# Reading a minibinder interface on a Tenacibaculum McjB-domain protein

The target is a Tenacibaculum protein annotated as containing the C-terminal domain of the microcin J25-processing protein McjB. The sequence here may be just one domain of it.

Target sequence: MKNLYDEFDECENQKNIKKAALEFRKLLEEEIKVIKNYEFDLFPRGSCLASSVLLSSFLEKRGFGVFKLVFSKRNEKTHAWLQNHSLYIDITADQFKDNKEKVIVEKKENSLFHRGFQIDNIRDVDRLDFYDKKLFDLEKIINSKSKLF

Starting binder, a helical design of 94 residues: MAKKALEAILEELKKVSKKNKKKLDPEQKSAIEEAIKIAEKYIKNGVNSEEAFEEAFNEIMRILKRVFPNSADWMELIFSLRRYYARYFRRLRR

Structure prediction before any mutation:
């Protein structure tokens, strides 16, 4: 069993990741109104992959470590989110009727929402192989406006 | 370089169409065919600017997104097509 110090550190890290993800989601919503990209025409719907790739870069830059993309499906619909060694991070889950939270940051074993999905693939994020010009512009402006940076 | 990148995208679209022939419904088949025609049109008319390439790429991606919403095949197709875009764009930026 983990000691109390380790549990405190993990709890603080989870809280800080959630704060960062909430700030990111807010900034993303504001900036996609200005920087138009086809990935976000119906945000949050159809945006899970692009949002996750941008978020992974945002979190890594702030020292929260390296995240992987989780690809999944449920009832013929795919969904993507981020994970690290212990957490699921999902900022587009409110596209589904059975979830109202805009940002989910939870331990994998505790996430009831994500248990409903069948994971197909987990892969590294390679934003340089994913980004177009508009996604680079979004990354730049969001990073410049972040208060937690 | 813009033409070469768009030719690579065209080849990938043709490959995806052939590889997934049995799995594609009529709307998905039509969308891929339309995307192929768009790529061919821009190549024929001369893709000689970053703006022309970007226009072609965005048009192709919008068409595909409408018929492949959040499917596993869409995510893999997105990565494949974006790799060719990223290669071209990264080379230009130095």
């Amino acid at each position: 069993m983990k000691n109390l110090y380790d549990e405190f550190d993990e709890c603080e890290n989870q809280k800080n990741i959630k704060k960062a993800a909430l700030e990111f989601r807010k900034l993303l919503e504001e900036e996609i109104k200005v920087i138009k990209n086809y990935e976000f025409d119906l945000f949050p719907r159809g945006s899970c992959l692009a949002s996750s790739v941008l978020l992974s870069s945002f979190l890594e830059k702030r020292g929260f470590g390296v995240f992987k993309l989780v690809f999944s499906k449920r009832n013929e619909k795919t969904h993507a989110w981020l994970q690290n060694h212990s957490l699921y991070i999902d900022i587009t889950a409110d596209q589904f009727k059975d979830n109202k939270e805009k940002v989910i940051v939870e331990k994998k074993e505790n996430s009831l929402f994500h248990r409903g999905f069948q994971i197909d693939n987990i892969r590294d994020v390679d934003r340089l192989d994913f980004y177009d010009k508009k996604l680079f512009d979004l990354e730049k402006i969001i990073n410049s406006k972040s208060k937690l940076f | 370089m813009a033409k070469k990148a768009l030719e690579a995208i065209l080849e990938e679209l043709k490959k995806v169409s052939k590889k997934n022939k049995k799995k594609l419904d009529p709307e998905q088949k039509s969308a891929i065919e339309e995307a192929i025609k768009i790529a061919e049109k821009y190549i024929k008319n001369g893709v000689n600017s970053e703006e022309a390439f970007e226009e072609a790429f965005n048009e192709i991606m919008r068409i595909l997104k409408r018929v492949f919403p959040n499917s596993a095949d869409w995510m893999e197709l997105i990565f494949s097509l974006r790799r060719y875009y990223a290669r071209y764009f990264r080379r230009l930026r130095r």

The site spans target helices, strands and loops. It includes a stretch around Tyr38 and Glu39, a hydrophobic group of Leu49, Phe71 and Phe130, and a charge-rich run from Asp126 to Phe136.

All structures and binding outcomes here are computed, and none is measured. Each mutant is built on the best design so far, the incumbent, and compared with it. Mutations are always in the binder, and the partners they touch belong to the target.

## Helices 3 and 4 across the site

The first mutant is Asn58→Gln/Met75→Asp/Phe89→Leu, with position 58 in helix 3 and the others in helix 4. The starting design has no reliable docked structure, so the old residues have no assignable partners. With these mutations in place, predicted binding is stronger, and this becomes the incumbent. Gln58 hydrogen-bonds to target Asp132 and the Tyr38 backbone while resting against Lys134. Asp75 hydrogen-bonds to Thr78, and Leu89 lies against Asp132 and Phe136. Glutamine's extra reach plausibly helps it bridge two target segments, but the credit is shared.

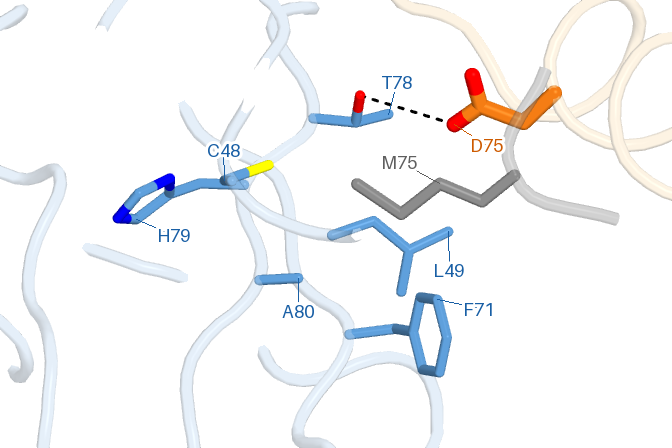
Met75→Asp near target Leu49, Phe71 and Thr78, with the old side chain gray, the new one orange and target residues blue. Throughout, dashed lines are the polar contacts of just the one model drawn; the description keeps to bonds found in a majority of the models.

Gln58→Lys/Phe79→Arg replaces that bridging glutamine and a helix 4 ring that contacts target Leu49, Phe71 and Phe130. This variant is predicted to perform far worse than the incumbent. No credible complex emerges. Lysine cannot accept hydrogen bonds as an amide does, and arginine brings charge to a greasy patch, so either could be responsible.

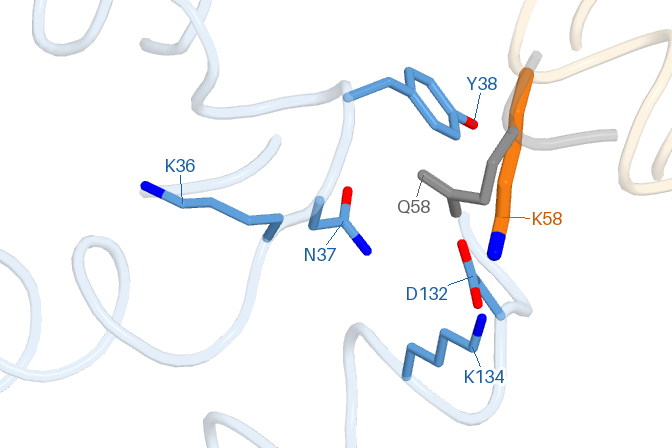
Gln58→Lys with target Asn37, Tyr38, Asp132 and Lys134.

Glu54→Asp/Phe57→Tyr changes two helix 3 residues. Glu54 sits near the like charge of target Asp132, and Phe57 only grazes Tyr38 and Asp132. The pair improves predicted affinity and is carried forward. Asp54 is still near Asp132 but gains a salt bridge to Lys134, while Tyr57 settles against Tyr38 and Asp132. Binder Glu50 also meets Lys133, although some contacts fade, including Phe79's with target Phe71. The shorter acid may simply be better placed for the lysine.

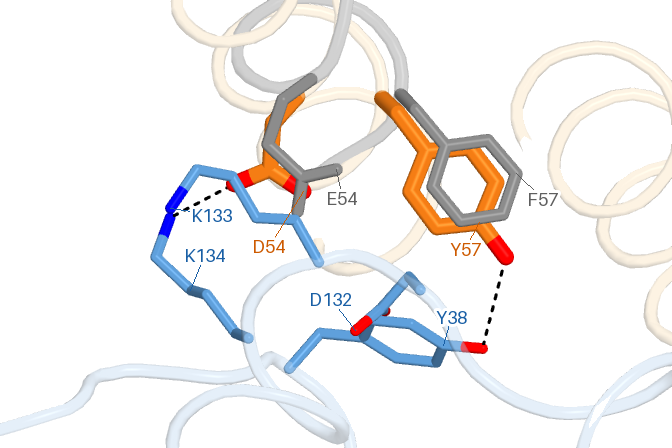
Glu54→Asp/Phe57→Tyr beside target Tyr38, Asp132, Lys133 and Lys134.

## The Lys133 and Glu39 flanks

In Glu50→Gly/Asp75→Ala, the helix 3 glutamate leans on target Lys133, while Asp75 has no consistent partner in the current model. Binding is predicted to be weaker, so the incumbent stays. Neither new residue engages the target, and the bridge from binder Asp54 to Lys134 disappears, even as Phe79 gains packing. Glycine could loosen the helix, and losing an acid beside two target lysines probably does not help.

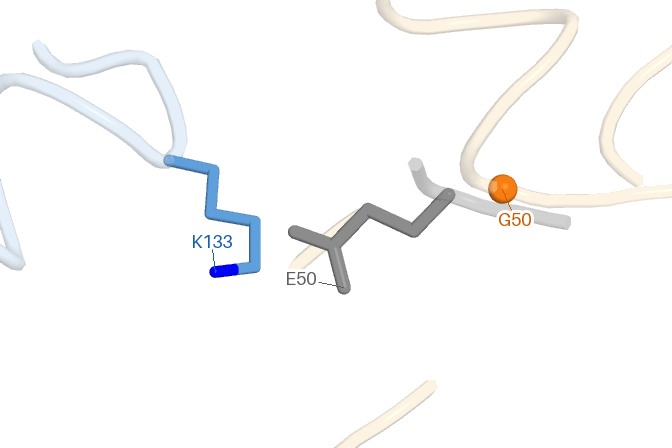
Glu50→Gly next to target Lys133.

Glu51→Leu/Lys65→Arg also sits in helix 3. Glu51 just brushes target Lys133, whereas Lys65 pairs with Glu39, lies against Tyr38 and Gly46, and hydrogen-bonds to the Gly46 backbone. The variant is modelled as on par with the incumbent and is not kept. Leu51 makes no lasting contact. Arg65 gives up the salt bridge but hydrogen-bonds to the backbones of Glu39 and Arg45 and packs against Glu39 and Gly46. This looks like an even trade between long, basic donors.

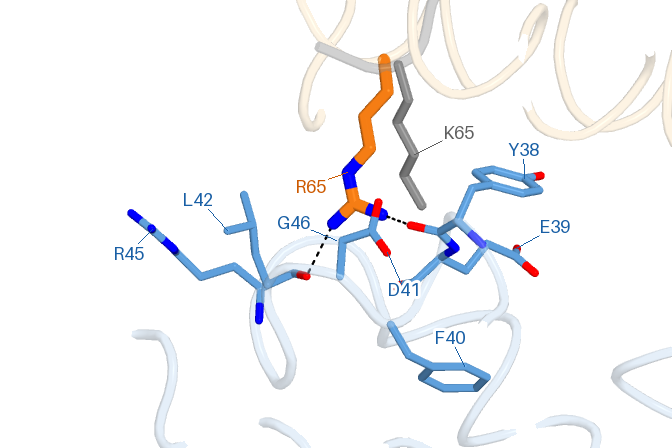
Lys65→Arg among target Tyr38, Glu39, Arg45 and Gly46.

## Around Tyr38 and along helix 4

Next is Gln58→Leu/Arg93→Ile. Gln58 makes its hydrogen bonds to target Tyr38 and Asp132 and touches Asn37 and Lys134, while Arg93, at the end of helix 4, has no regular partner. The change sharply weakens predicted affinity and is dropped. The binder no longer docks convincingly. Leucine cannot make the amide's hydrogen bonds, and the similar collapse with lysine points toward position 58, though neither substitution is tested alone.

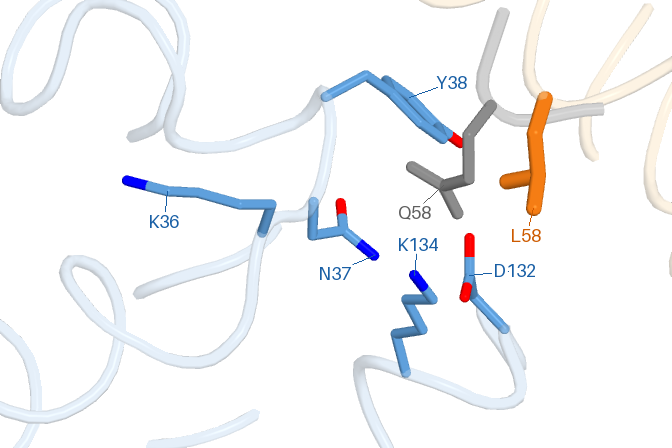
Gln58→Leu with target Asn37, Tyr38, Asp132 and Lys134.

Glu50→Gln/Arg82→Leu neutralizes the acid beside target Lys133 and replaces a helix 4 arginine that hydrogen-bonds to Tyr38, pairs with Glu39 and touches Phe130. Computed binding is far weaker than the incumbent's. Again there is no trustworthy structure to inspect. Arg82 is the likelier cause, since leucine can supply none of its polar interactions, but Glu50 may contribute.

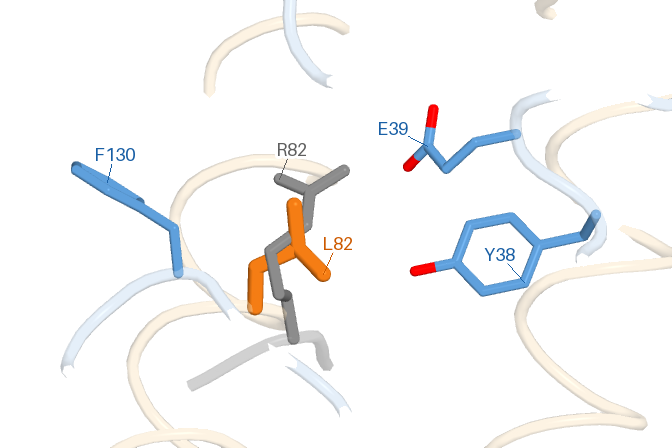
Arg82→Leu near target Tyr38, Glu39 and Phe130.

Arg66→Gln/Ile78→Leu alters one residue each in helices 3 and 4, neither in steady contact with the target. This variant is predicted to perform better and takes over as incumbent. The new side chains also stay out of contact, but binder Lys65 gains a hydrogen bond to the Glu39 backbone and binder Asn70 meets Leu49. The effect seems indirect, perhaps because leucine suits a helix better than β-branched isoleucine.

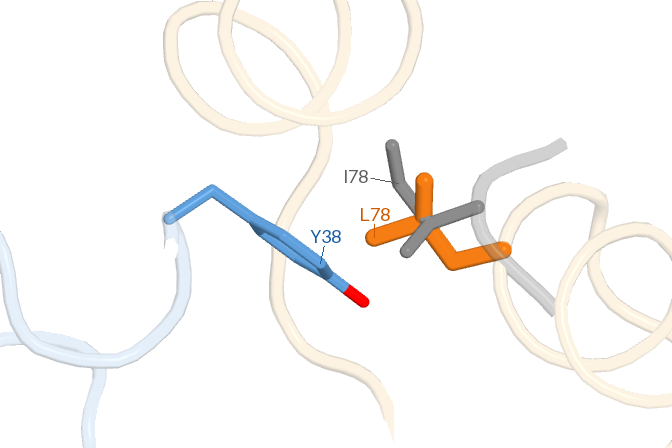
Binder Ile78→Leu with target Tyr38.

Ile32→Val/Ala72→Pro/Glu76→Gln/Arg93→Met combines one helix 2 mutation with three in helix 4. Ala72 touches target Phe71, Arg93 skims Phe136, and the other two have no stable partners. The set greatly improves predicted affinity, and all four are carried forward.

The binder shifts on the target. Pro72 now rests on Thr78 and Met93 on Leu128 and Phe136, while Val32 and Gln76 remain uninvolved. Binder Glu51 and Asp54 close in on Lys133, with Asp54 hydrogen-bonding to its backbone. In exchange, Tyr57 leaves Asp132 and Lys65 loses its salt bridge to Glu39. Flexible, nonpolar methionine suits its new neighbors, and proline may steady the start of helix 4, but no mutation is isolated.

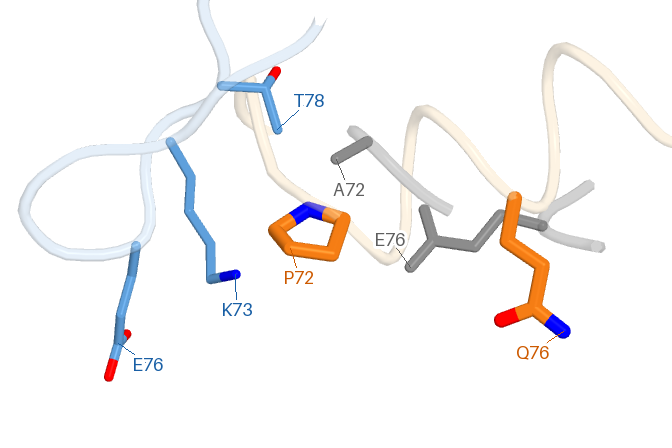
Ala72→Pro/Glu76→Gln near target Lys73, Glu76 and Thr78, with the old binder laid onto the new pose.

## The target's lysine pair and the binder's scaffold

Glu50→Lys/Glu51→Tyr replaces two acids facing target Lys133. Glu50 now hardly reaches it, but Glu51 lies along it and forms a salt bridge. With these in place, predicted binding is much weaker, and the incumbent stands. Lys50 finds no partner, Tyr51 only grazes Lys133, and binder Asp54 and Glu55 lose their bridges to Lys134. Making this face more positive likely repels the lysines. Leucine's earlier tolerance at 51 came before the shift, when that position was scarcely engaged.

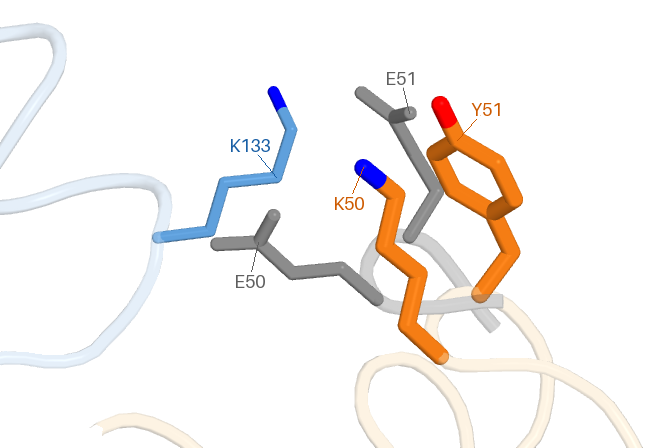
Glu50→Lys/Glu51→Tyr facing target Lys133.

In Glu34→Lys/Glu55→Asp/Phe68→Met, only Glu55 in helix 3 has a steady partner, a salt bridge to target Lys134. Glu34 is in helix 2 and Phe68 in a loop. The variant fares far worse in the prediction and is discarded. None of the new residues holds a contact, and binder Glu51 and Asp54 loosen from Lys133. Aspartate may be too short at 55, though the other mutations could also disturb the binder.

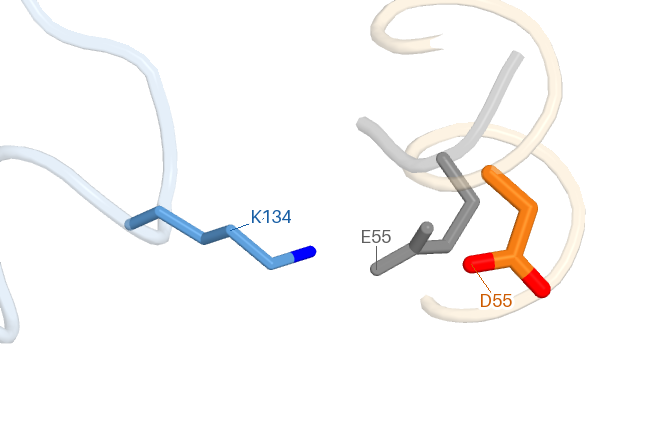
Glu55→Asp beside target Lys134.

Ser17→Gly/Gln28→Glu changes helices 1 and 2 at positions with no regular target contact. It strongly weakens predicted affinity and is set aside. The new residues make no contact either, yet Glu51 and Asp54 lose contacts with target Lys133, and the older Tyr57 and Lys65 interactions return. Direct contacts do not explain this, though a helical glycine might destabilize the scaffold.

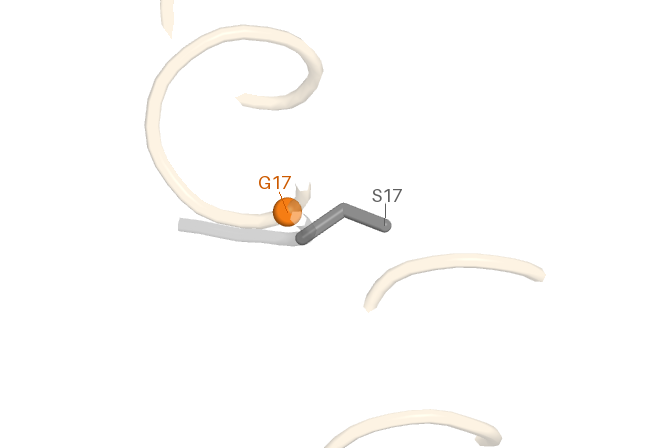
Ser17→Gly, with no target residue close enough to draw.

Asn45→Lys/Glu51→Asp/Ala52→Glu shortens the acid paired with target Lys133 and changes two non-contacting residues in helices 2 and 3. Expected binding is about the same, so the incumbent remains. Asp51 keeps both the packing and the salt bridge, and the other two stay unengaged. Charge appears to matter more than length here.

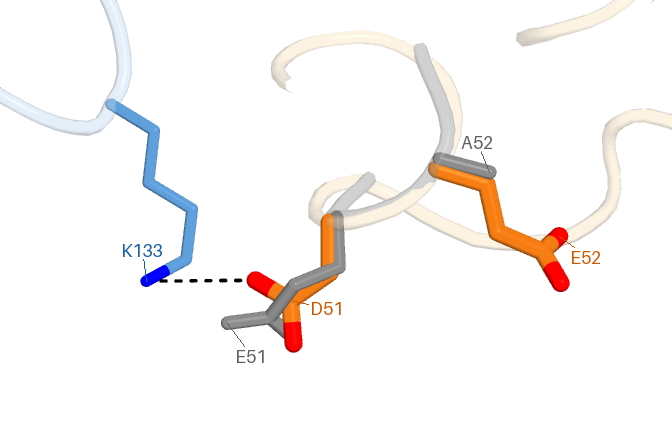
Glu51→Asp/Ala52→Glu near target Lys133.

## The Phe71 patch and helix 1

Phe68→Met/Phe79→Asp replaces the non-contacting loop residue and the ring seated against target Leu49, Phe71 and Phe130. The variant is predicted to perform far worse and is not kept. Asp79 leaves the patch and just brushes Arg123, Met68 touches nothing consistently, and the hold on Lys133 loosens. With the arginine result, this suggests that the patch disfavors either charge, although Met68 also appears in another poor mutant.

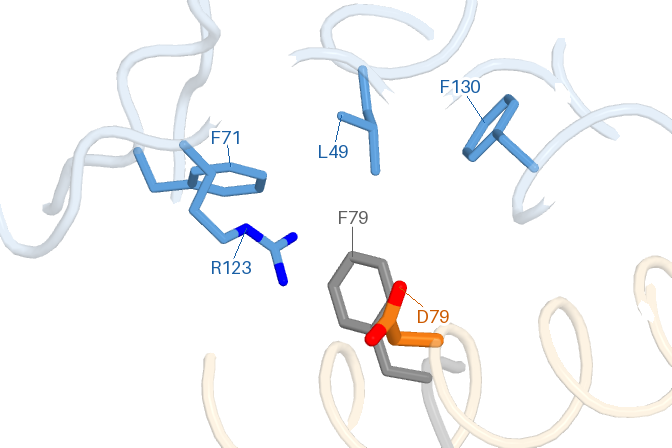
Phe79→Asp with target Leu49, Phe71, Arg123 and Phe130.

Ala8→Lys/Leu13→Val changes two helix 1 residues that have no steady target partners. Predicted affinity falls steeply, and the incumbent is retained. Both positions stay off the target, while binder Tyr57 gains contacts with Tyr38 and Asp132, and Glu51 and Asp54 slip from Lys133. The cause is unclear, but a smaller, β-branched valine could alter how the helices pack.

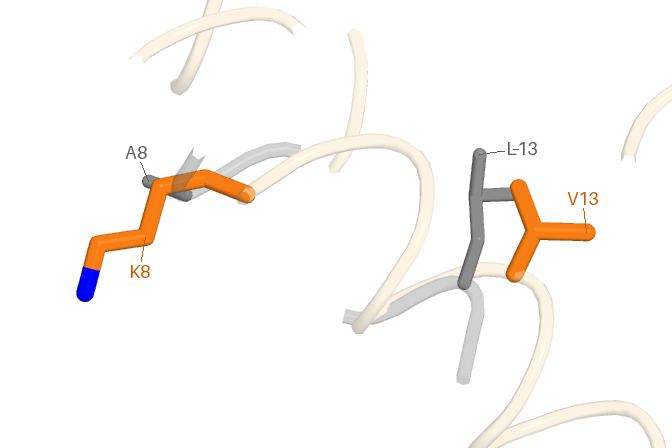
Ala8→Lys/Leu13→Val, with no target residue near enough to show.

## What the target wants from a binder

The best design is the incumbent established by Ile32→Val/Ala72→Pro/Glu76→Gln/Arg93→Met. It also carries Asn58→Gln/Met75→Asp/Phe89→Leu, Glu54→Asp/Phe57→Tyr and Arg66→Gln/Ile78→Leu. Its interface is confidently modelled, and its predicted binding is far better than the start's.

Final sequence: MAKKALEAILEELKKVSKKNKKKLDPEQKSAVEEAIKIAEKYIKNGVNSEEAFDEAYQEIMRILKQVFPNSPDWDQLLFSLRRYYARYLRRLMR

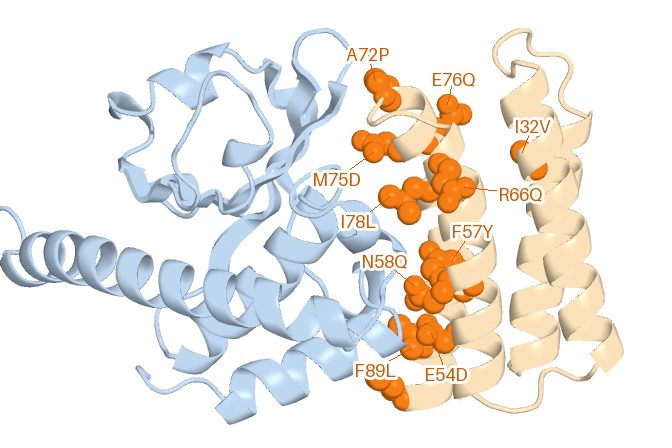
The whole final complex, with the target pale blue, the binder pale orange and side chains that differ from the start as orange spheres.

On helix 3, the predictions favor acids facing target Lys133 and Lys134: Glu or Asp at 51, Asp at 54 and Glu at 55. Gln58 links the Tyr38 backbone to Asp132. Binder Met61, Arg62 and Lys65 cover Tyr38, with Arg62 also pairing with Asp41. Position 65 appears to accept either lysine or arginine.

On helix 4, they favor hydrophobic side chains, with Phe79 against target Leu49, Phe71 and Phe130, and Leu89 and Met93 against Leu128 and Phe136. Arg82 donates hydrogen bonds to the backbones of Leu128, Asp129 and Tyr131, Tyr85 bonds to the Lys133 backbone, and Arg90 pairs with Asp126 and Asp129. Pro72 and Asp75 rest against Thr78.

Since every mutant combines mutations, the cautions are inferences. The predictions argue against charge at 79, losing the amide at 58 or the arginine at 82, and stripping acids from the face opposite the lysines. They also discourage glycine in the helices and casual changes away from the interface, where even non-contacting residues can greatly change predicted binding.